# Fitting an antibody to a PD-(D/E)XK nuclease superfamily protein

How can a binder cover a greasy surface while accommodating the charged groups around it? Burying nonpolar side chains is generally favorable, but stripping water from a charge is costly unless a partner replaces it. This largely helical site, on a PD-(D/E)XK nuclease superfamily protein from Bacteroides, mixes leucines and aromatic rings with glutamates, arginines and glutamines.

Target sequence: MAYRGEWEPVFRFFAQELERQSAIREFIDGEAHVKGFLLAYLGLTQGYILLPEYESSKGYADFYMMPDLVRQPDIVYSYIVEVKYVRRDTSDADIALLKRDAAEQLRRYADDGKVARTKGNTQLGLITLVFKGWELVALEKLASRADCENESEA

Starting antibody Fv: VH: EVQLVQSGAEVKKPGASVKVSCKASGYTFTDYAMHWVRQAPGQGLEWIGYIFVRFGRITYARKFQGRVTMTADTSTSTVYMELSSLRSEDTAVYYCARAELLYLFALAYWGQGTLVTVSS VL: DVQVTQSPSSLSASVGDRVTITCRSSQSLSYYYGFNFLSWYLHKPGKAPQLLIYEASKRESGVPDRFSGSGSGTDFTLTISSLQPEDFATYYCQQYLNQPWTFGQGTKVEIK

Backbone model:
Amino acid sequence: MAYRGEWEPVFRFFAQELERQSAIREFIDGEAHVKGFLLAYLGLTQGYILLPEYESSKGYADFYMMPDLVRQPDIVYSYIVEVKYVRRDTSDADIALLKRDAAEQLRRYADDGKVARTKGNTQLGLITLVFKGWELVALEKLASRADCENESEA
Amino acid sequence: EVQLVQSGAEVKKPGASVKVSCKASGYTFTDYAMHWVRQAPGQGLEWIGYIFVRFGRITYARKFQGRVTMTADTSTSTVYMELSSLRSEDTAVYYCARAELLYLFALAYWGQGTLVTVSS
Amino acid sequence: DVQVTQSPSSLSASVGDRVTITCRSSQSLSYYYGFNFLSWYLHKPGKAPQLLIYEASKRESGVPDRFSGSGSGTDFTLTISSLQPEDFATYYCQQYLNQPWTFGQGTKVEIK
């Protein structure tokens, strides 16, 4: 995750475990539980200072995975993660609008002066997760301006 | 179905090292942190540290820093805890324990324990 | 380091008694989204520790209803509502919010 940018397996495993255990656990409901479990999981990553409910000038990001450049100056990737939780009757069209709104939020957080200073030279990944109940229905990394310029690599 | 099986009891002299193994089965070994906890005779439980292979994370309690080394062999799903410069107070039962993601990483599964005796 | 201190160190009780064990943390164990990072374990000689309670109040699967946890922040309680013969053991609280993770010193429950 920190050096090779392998972000997707991290979130796929989390989502698979959440779904697998949701039928057994009465108390796992709602956005707060999903975020709490994700917080505990991401807090075990190496090379990051995990900042939940990160305050920017434009609002709160759910998580900023700030690189610990003092202890690990060679870290390559950092992340901002937004988690959305929707009702079971939410349409695909409404989910698409939600993803667009999340993308706008993430881009505003990425332009935050404190994020710009603390991420250093790392490549900032902007991640959206959308849950419908316990099911992960979207897992996306935003195309940044830098990512668009490098599309031929993908 | 999750099982943690530890190596057998060991007797060591002061100044030696001991390497305890913990073989995991019933889950994808690299996806969960493995902790080590010990209990000296007549004492409580003491956390030593953990290794989390997926994130490349190894953390030791300050008391053990410099004397403990944790490693993993992903091909055999086995973690190792090596304690060097042994003293008589290191006589204890050593446990490996796996954290559980949806218990907020509380230690849900435990090995059977390994008695390490340090005698002069 | 965060210290957790149990009270009492030991107690004697009869089968059917209500037993209460307290755990006090030197720092708050409450974190984002209302979680408390405190667990309770049962430990018998010659056996591995057994997780009873996680998140201060949630019973592990298969733990009998007579075990309950409560509290938040710095003050936590394990209650056994009706002590059974198999419940004599040493009980430990553990904080798992701040590394290094720390256990309480233990509470030995002896049946009269």
């Amino acid at each position: 995750m920190a050096y090779r940018g392998e972000w997707e397996p991290v979130f796929r495993f989390f989502a698979q475990e959440l779904e697998r255990q949701s039928a057994i656990r009465e108390f796992i409901d709602g956005e707060a539980h999903v975020k709490g479990f994700l917080l505990a999981y991401l807090g075990l990553t190496q090379g990051y200072i995990l900042l939940p409910e990160y305050e920017s000038s434009k609002g709160y990001a759910d998580f900023y995975m700030m690189p610990d450049l003092v202890r690990q100056p060679d870290i390559v990737y950092s992340y901002i993660v937004e988690v959305k939780y929707v009702r079971r009757d939410t349409s695909d069209a409404d989910i698409a609008l939600l993803k667009r709104d999340a993308a706008e939020q993430l881009r505003r957080y990425a332009d935050d002066g404190k994020v710009a200073r603390t991420k250093g030279n790392t490549q900032l990944g902007l991640i959206t997760l959308v849950f419908k109940g316990w099911e992960l229905v979207a897992l996306e990394k935003l195309a940044s301006r830098a990512d668009c310029e490098n599309e031929s690599e993908a | 179905e999750v099982q943690l099986v530890q190596s057998g009891a060991e007797v060591k002299k002061p100044g030696a090292s001991v390497k305890v193994s913990c073989k995991a089965s019933g889950y994808t070994f690299t996806d969960y942190a493995m902790h080590w906890v010990r209990q000296a005779p007549g004492q409580g439980l003491e956390w030593i540290g953990y290794i989390f292979v997926r994130f490349g994370r190894i953390t030791y309690a300050r008391k053990f820093q410099g004397r403990v080394t944790m490693t993993a062999d992903t091909s055999t799903s086995t973690v190792y805890m090596e304690l060097s410069s042994l003293r008589s107070e290191d006589t204890a039962v050593y446990y490996c324990a796996r954290a559980e993601l949806l218990y907020l990483f509380a230690l849900a599964y435990w090995g059977q324990g390994t008695l390490v005796t340090v005698s002069s | 380091d965060v210290q957790v201190t149990q009270s009492p160190s030991s107690l004697s009780a009869s089968v059917g008694d209500r037993v209460t064990i307290t755990c006090r943390s030197s720092q708050s164990l409450s974190y984002y989204y209302g979680f408390n990072f405190l667990s309770w374990y049962l430990h018998k000689p010659g056996k591995a520790p057994q997780l009873l309670i996680y998140e201060a109040s949630k019973r592990e699967s298969g733990v009998p209803d007579r075990f309950s946890g409560s509290g938040s922040g710095t003050d936590f309680t394990l209650t056994i509502s009706s002590l059974q013969p198999e419940d004599f053991a040493t009980y430990y609280c553990q904080q798992y919010l701040n590394q290094p993770w720390t256990f309480g010193q233990g509470t030995k429950v002896e049946i009269k």

Numbering is sequential along each chain rather than following an antibody scheme, and antibody residues are marked heavy or light. Every structure and outcome here comes from a structure prediction model, with no binding measured. Each variant is made from the current lead and compared with it.

## 1. Heavy F55D and light Y33F

Q: Heavy F55 rests against target V10, Y41, L44 and T45, while light Y33 meets target A32, K35, G36, L39 and E53. What happens when the first becomes aspartate and the second phenylalanine?

A: The variant is predicted to bind worse, and the starting design stays. No reliable pose emerges. A charge in nonpolar surroundings could be costly, but so could the lost hydroxyl.

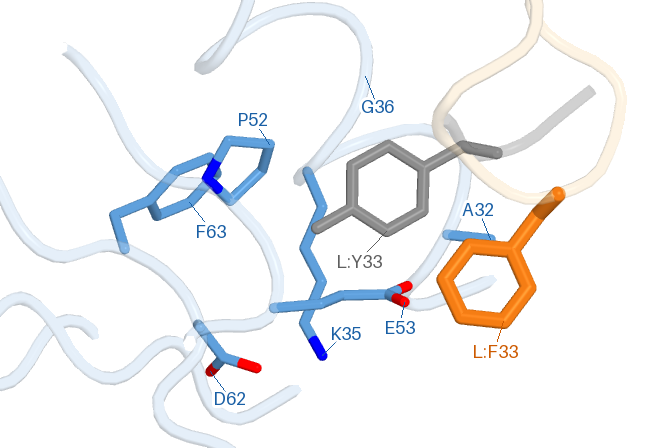
Light Y33F, with the old side chain gray, the new one orange, and target residues including K35, G36 and E53 blue. Only one of the repeated predictions is pictured each time, with dashes for its possible hydrogen bonds; a bond that most other predictions lack is treated as absent in the text.

## 2. Heavy R57N

Q: Heavy R57, in CDR-H2, hydrogen-bonds to the backbone of target T45 and touches Q46. How does the shorter, neutral asparagine compare?

A: Predicted binding is about the same, so the lead is unchanged. Asparagine keeps the target Q46 contact and bonds to the backbone of L44 instead, suggesting that the positive charge is dispensable.

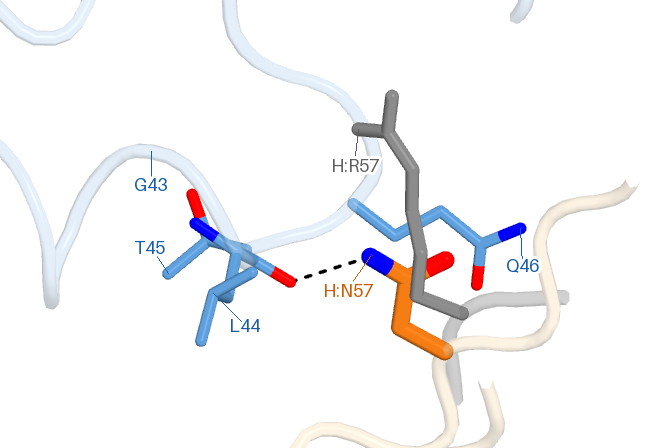
Heavy R57N beside target L44, T45 and Q46.

## 3. Heavy Y32M and heavy F52Q

Q: Heavy Y32 touches target F13 and hydrogen-bonds to E17, and heavy F52 lies against target L44. What if methionine and glutamine replace these rings?

A: Worse binding is predicted, and both substitutions are dropped. The model cannot place this variant with confidence. Lost aromatic packing or the lost hydrogen bond may be responsible.

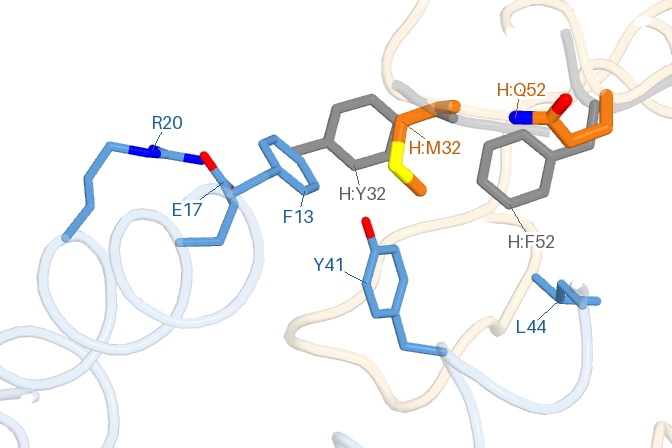
Heavy Y32M and F52Q, laid onto the lead's pose, near target F13, E17 and L44.

## 4. Light K58S

Q: Light K58, in CDR-L2, has no consistent contact with the target. Does serine make a difference?

A: The prediction hardly moves, and the lead keeps lysine. Serine makes no lasting contact either, as expected for a position outside the interface.

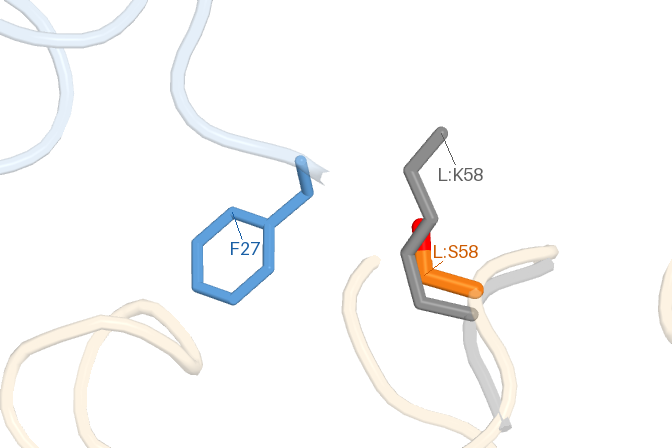
Light K58S with target F27.

## 5. Light Y54L

Q: Light Y54, a framework residue, hydrogen-bonds to target R25. What does leucine do here?

A: This variant is predicted to bind worse, so tyrosine stays. The pose is uncertain, but leucine has neither a hydroxyl nor a ring to offer arginine, which may explain the loss.

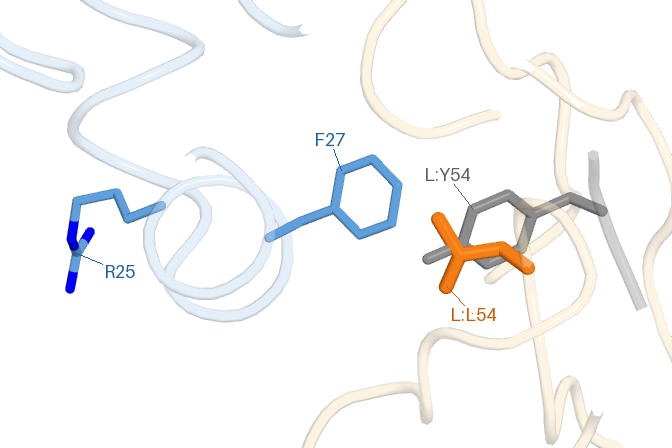
Light Y54L near target R25 and F27.

## 6. Heavy R54A

Q: Heavy R54, in CDR-H2, only grazes target P9, V10, F13 and Y41. What follows from trimming it to alanine?

A: The variant is predicted to bind better and becomes the current lead. Alanine makes no steady contact, but other residues shift. Heavy Y50 gains a hydrogen bond to the target L44 backbone, heavy F52 reaches target T45, and heavy L101 trades target Y41 for I24. Heavy Y32 and F55 lose their packing against target F13 and L44, respectively. The benefit may therefore be indirect.

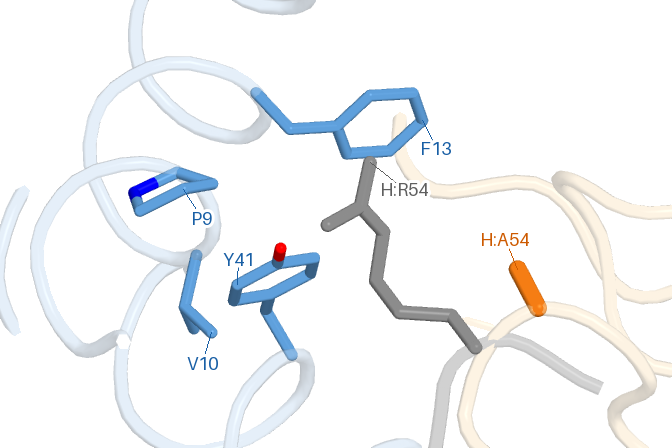
Heavy R54A near target P9, V10, F13 and Y41.

## 7. Heavy R57M

Q: In the current lead, heavy R57 leans on target Q46. How does methionine, also long but uncharged, fare?

A: Binding is predicted to be better, and heavy M57 is carried forward with A54. Methionine settles against target T45, whose methyl group may suit a nonpolar neighbor. Heavy F52 and A54 now touch target F13, while heavy F52 and F55 leave target T45. There are apparent costs too: target E17 loses its hydrogen bond to heavy Y32 and lies near the like-charged heavy D31.

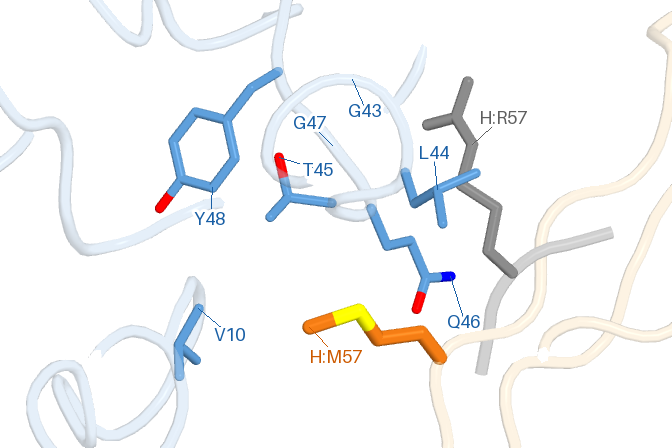
Heavy R57M beside target L44, T45 and Q46.

## 8. Light F35W and light F37M

Q: In CDR-L1, light F35 covers target H33 and G36, and light F37 covers target L39 and A40. What if the first grows to tryptophan and the second becomes methionine?

A: The pair is predicted to bind far worse and is discarded. No dependable pose is available to inspect. Tryptophan might crowd the helix, or methionine might cover it less well than a flat ring.

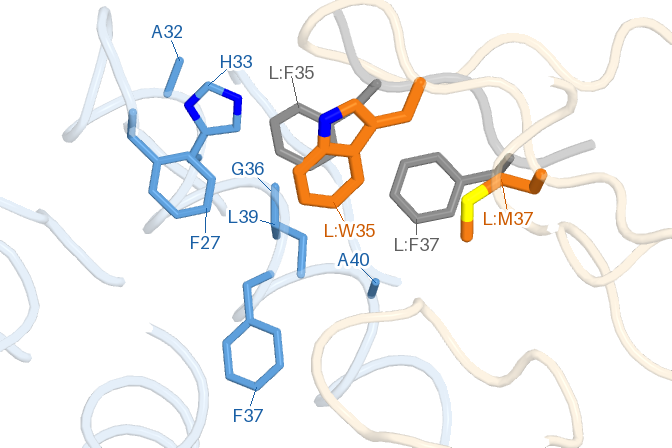
Light F35W and F37M with target H33, G36, L39 and A40.

## 9. Heavy F105P

Q: Heavy F105, in CDR-H3, sits against target A40, Y41 and L44. What is the effect of proline?

A: Far worse binding is predicted, so phenylalanine remains. The model finds no convincing arrangement of the complex. Proline removes a large nonpolar surface and restricts the backbone, probably disturbing both packing and loop shape.

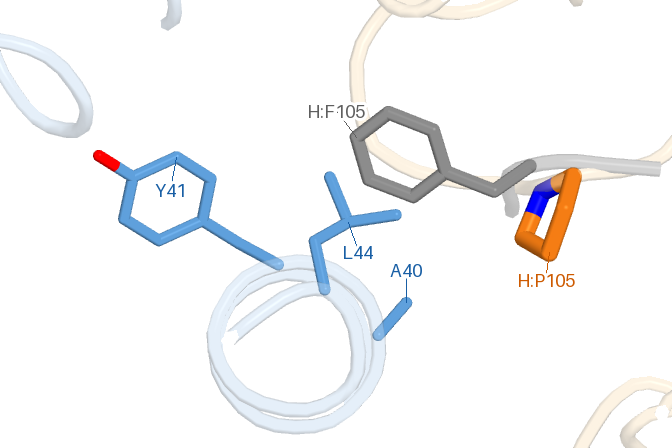
Heavy F105P facing target A40, Y41 and L44.

## 10. Heavy F52H

Q: Heavy F52 now contacts target F13, Y41 and L44. How does histidine, another aromatic residue, compare?

A: It is predicted to bind far worse and is not kept. Although the pose is unresolved, a smaller, more polar ring plausibly makes a poor match for these hydrophobic neighbors.

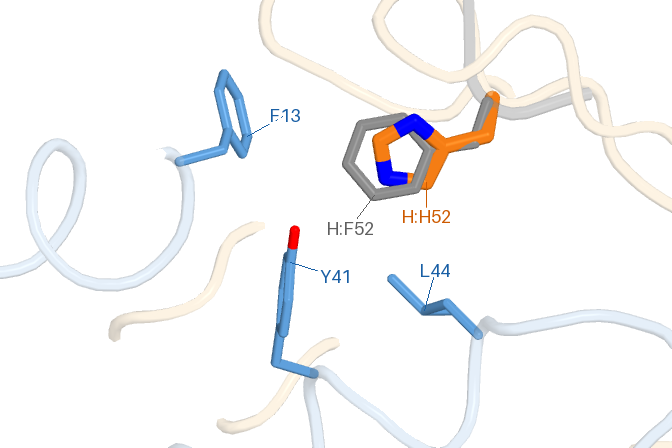
Heavy F52H among target F13, Y41 and L44.

## 11. Heavy A54R and heavy G56T

Q: Heavy A54 touches target F13, while heavy G56 has no regular partner. What comes of restoring arginine at the first and putting threonine at the second?

A: This variant is predicted to bind better and takes over as the current lead. Arginine keeps the target F13 contact, and threonine just brushes target Q46. Heavy A33 gains target L44, while heavy L101 loses target F14. These small shifts do not clearly explain the gain. Threonine may stiffen the loop, but neither substitution can be credited alone.

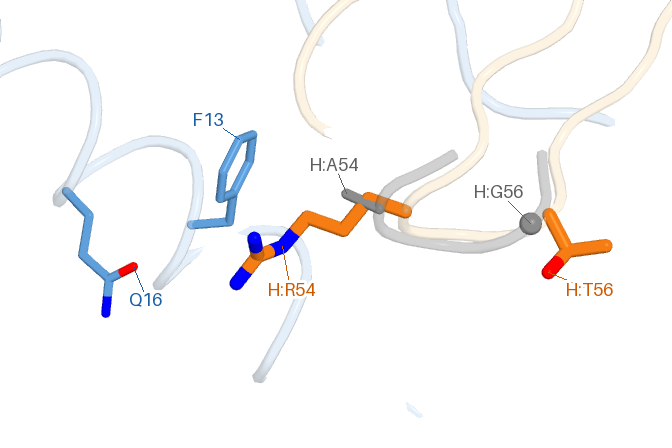
Heavy A54R and G56T with target F13 and Q16.

## 12. Light F37W

Q: Light F37 lies over target L39 and A40. What does tryptophan's larger ring system change?

A: Predicted binding stays roughly level, and the lead retains phenylalanine. Tryptophan holds the same contacts and adds target G36. Elsewhere, gains and losses may cancel: heavy M57 and L102 reach target L44 and F27, respectively, while heavy L104 loses target A40 and light W101 loses target L44.

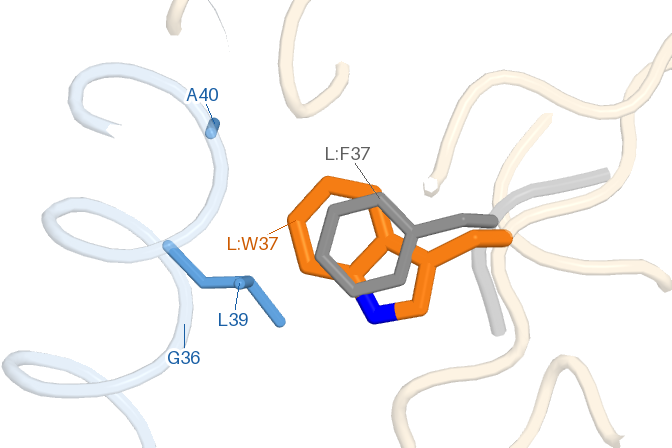
Light F37W over target G36, L39 and A40.

## 13. Heavy M57Q and light L97Y

Q: Heavy M57 contacts target T45, and light L97, in CDR-L3, contacts target L39. What happens with glutamine and tyrosine in their places?

A: The variant is predicted to bind far worse, with no trustworthy pose, and the lead stands. Polar asparagine is tolerated at heavy 57 in the starting design, which hints at crowding by tyrosine, though losing methionine may also matter.

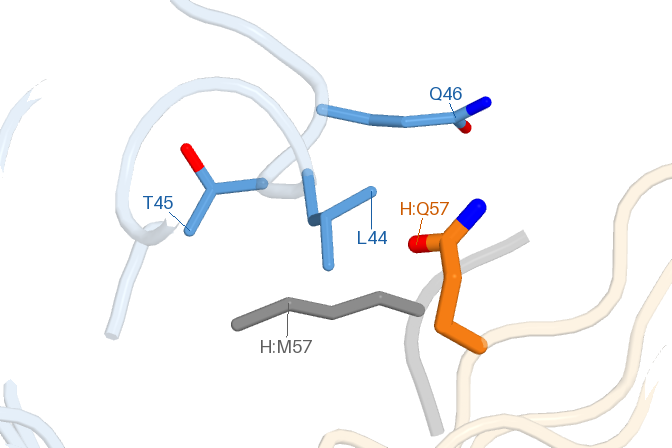
Heavy M57Q beside target L44, T45 and Q46.

## 14. Heavy L104K

Q: Heavy L104, in CDR-H3, nestles against target F37 and A40. How does lysine behave there?

A: The prediction is for worse binding, so leucine stays. Lysine holds no stable contact, probably because its charge favors water over this nonpolar patch. Heavy L101 also loses target I24 and F37, and heavy L102 loses target A23. New contacts made by heavy F52, M57 and L102 apparently do not compensate.

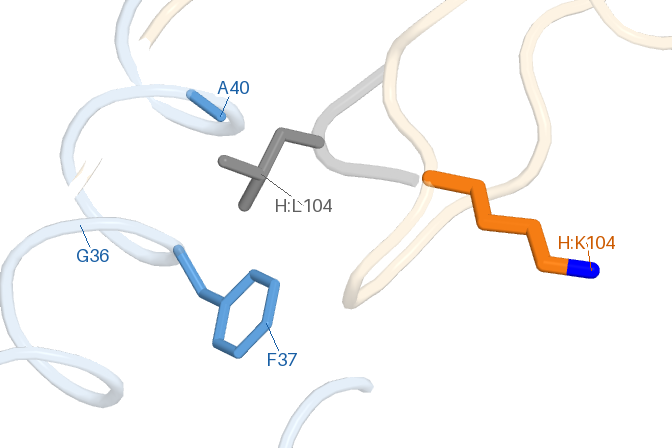
Heavy L104K near target G36, F37 and A40.

## 15. Light Y32R

Q: Light Y32, in CDR-L1, touches target K35, L39, P52, E53 and F63. Its backbone hydrogen-bonds to target E53, and it also bonds to the backbone of target D62. What does arginine do in this setting?

A: Arginine is predicted to bind worse and is set aside. It touches target E53 and forms a salt bridge with it, but gives up the other partners. That charge pair seems a poor exchange for tyrosine's broad packing and hydrogen bonds.

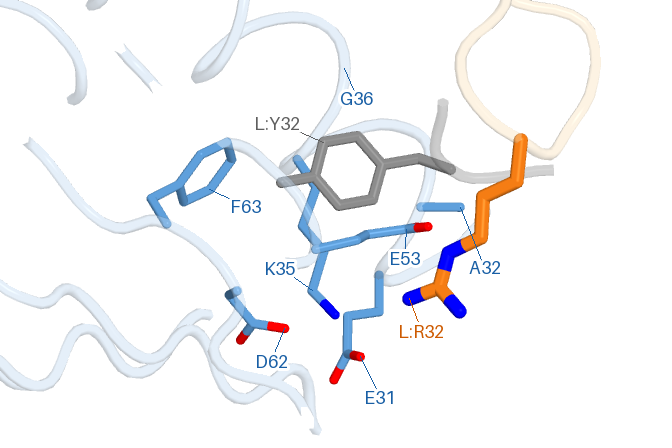
Light Y32R with target K35, E53, D62 and F63.

## 16. Heavy T56Q and light F37E

Q: Heavy T56 skims target Q46, and light F37 rests on target L39 and A40. What if they become glutamine and glutamate?

A: Predicted binding is far worse, and neither substitution is adopted. The complex cannot be modelled with confidence. A carboxylate against leucine and alanine is a likely liability, although the glutamine's share is unknown.

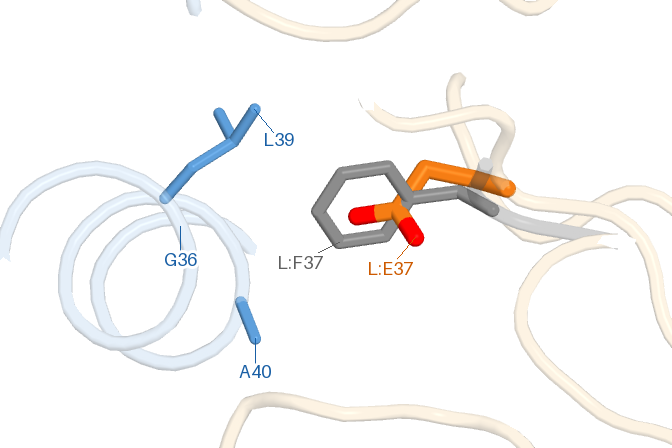
Light F37E, laid onto the lead's pose, by target G36, L39 and A40.

## What this target wants from a binder

The best design overall is variant 11, which is predicted to bind far better than the start, with moderate confidence in its modelled interface. Because heavy 54 returns to arginine, it differs from the start only by heavy G56T and R57M.

Final sequence: VH: EVQLVQSGAEVKKPGASVKVSCKASGYTFTDYAMHWVRQAPGQGLEWIGYIFVRFTMITYARKFQGRVTMTADTSTSTVYMELSSLRSEDTAVYYCARAELLYLFALAYWGQGTLVTVSS VL: DVQVTQSPSSLSASVGDRVTITCRSSQSLSYYYGFNFLSWYLHKPGKAPQLLIYEASKRESGVPDRFSGSGSGTDFTLTISSLQPEDFATYYCQQYLNQPWTFGQGTKVEIK

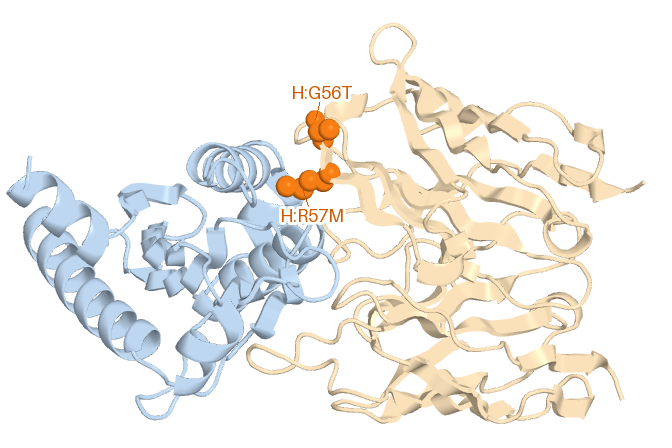
The whole final complex, with the target pale blue, the binder pale orange, and the side chains of heavy T56 and M57 as orange spheres.

The predictions favor a nonpolar center. Heavy F52 and F105 supply rings against target Y41 and L44, and heavy L104 covers target F37 and A40. Light 37 meets target L39 and A40 about equally well as phenylalanine or tryptophan.

Around that center, they favor tyrosine at light 32, where it combines packing with hydrogen bonds. Tyrosine also outranks leucine at light 54 in the starting design, although its bond to target R25 is absent from the final model. In CDR-H2, methionine is preferred to arginine at heavy 57, and heavy R54 with T56 is favored as a pair, so the choice at heavy 54 appears to depend on its neighbors.

The predictions discourage histidine at heavy 52, lysine at heavy 104, proline at heavy 105, and trading light Y32 for a salt bridge. Paired substitutions also caution, less conclusively, against acidic residues at heavy 55 and light 37 and extra bulk at light 35 and 97.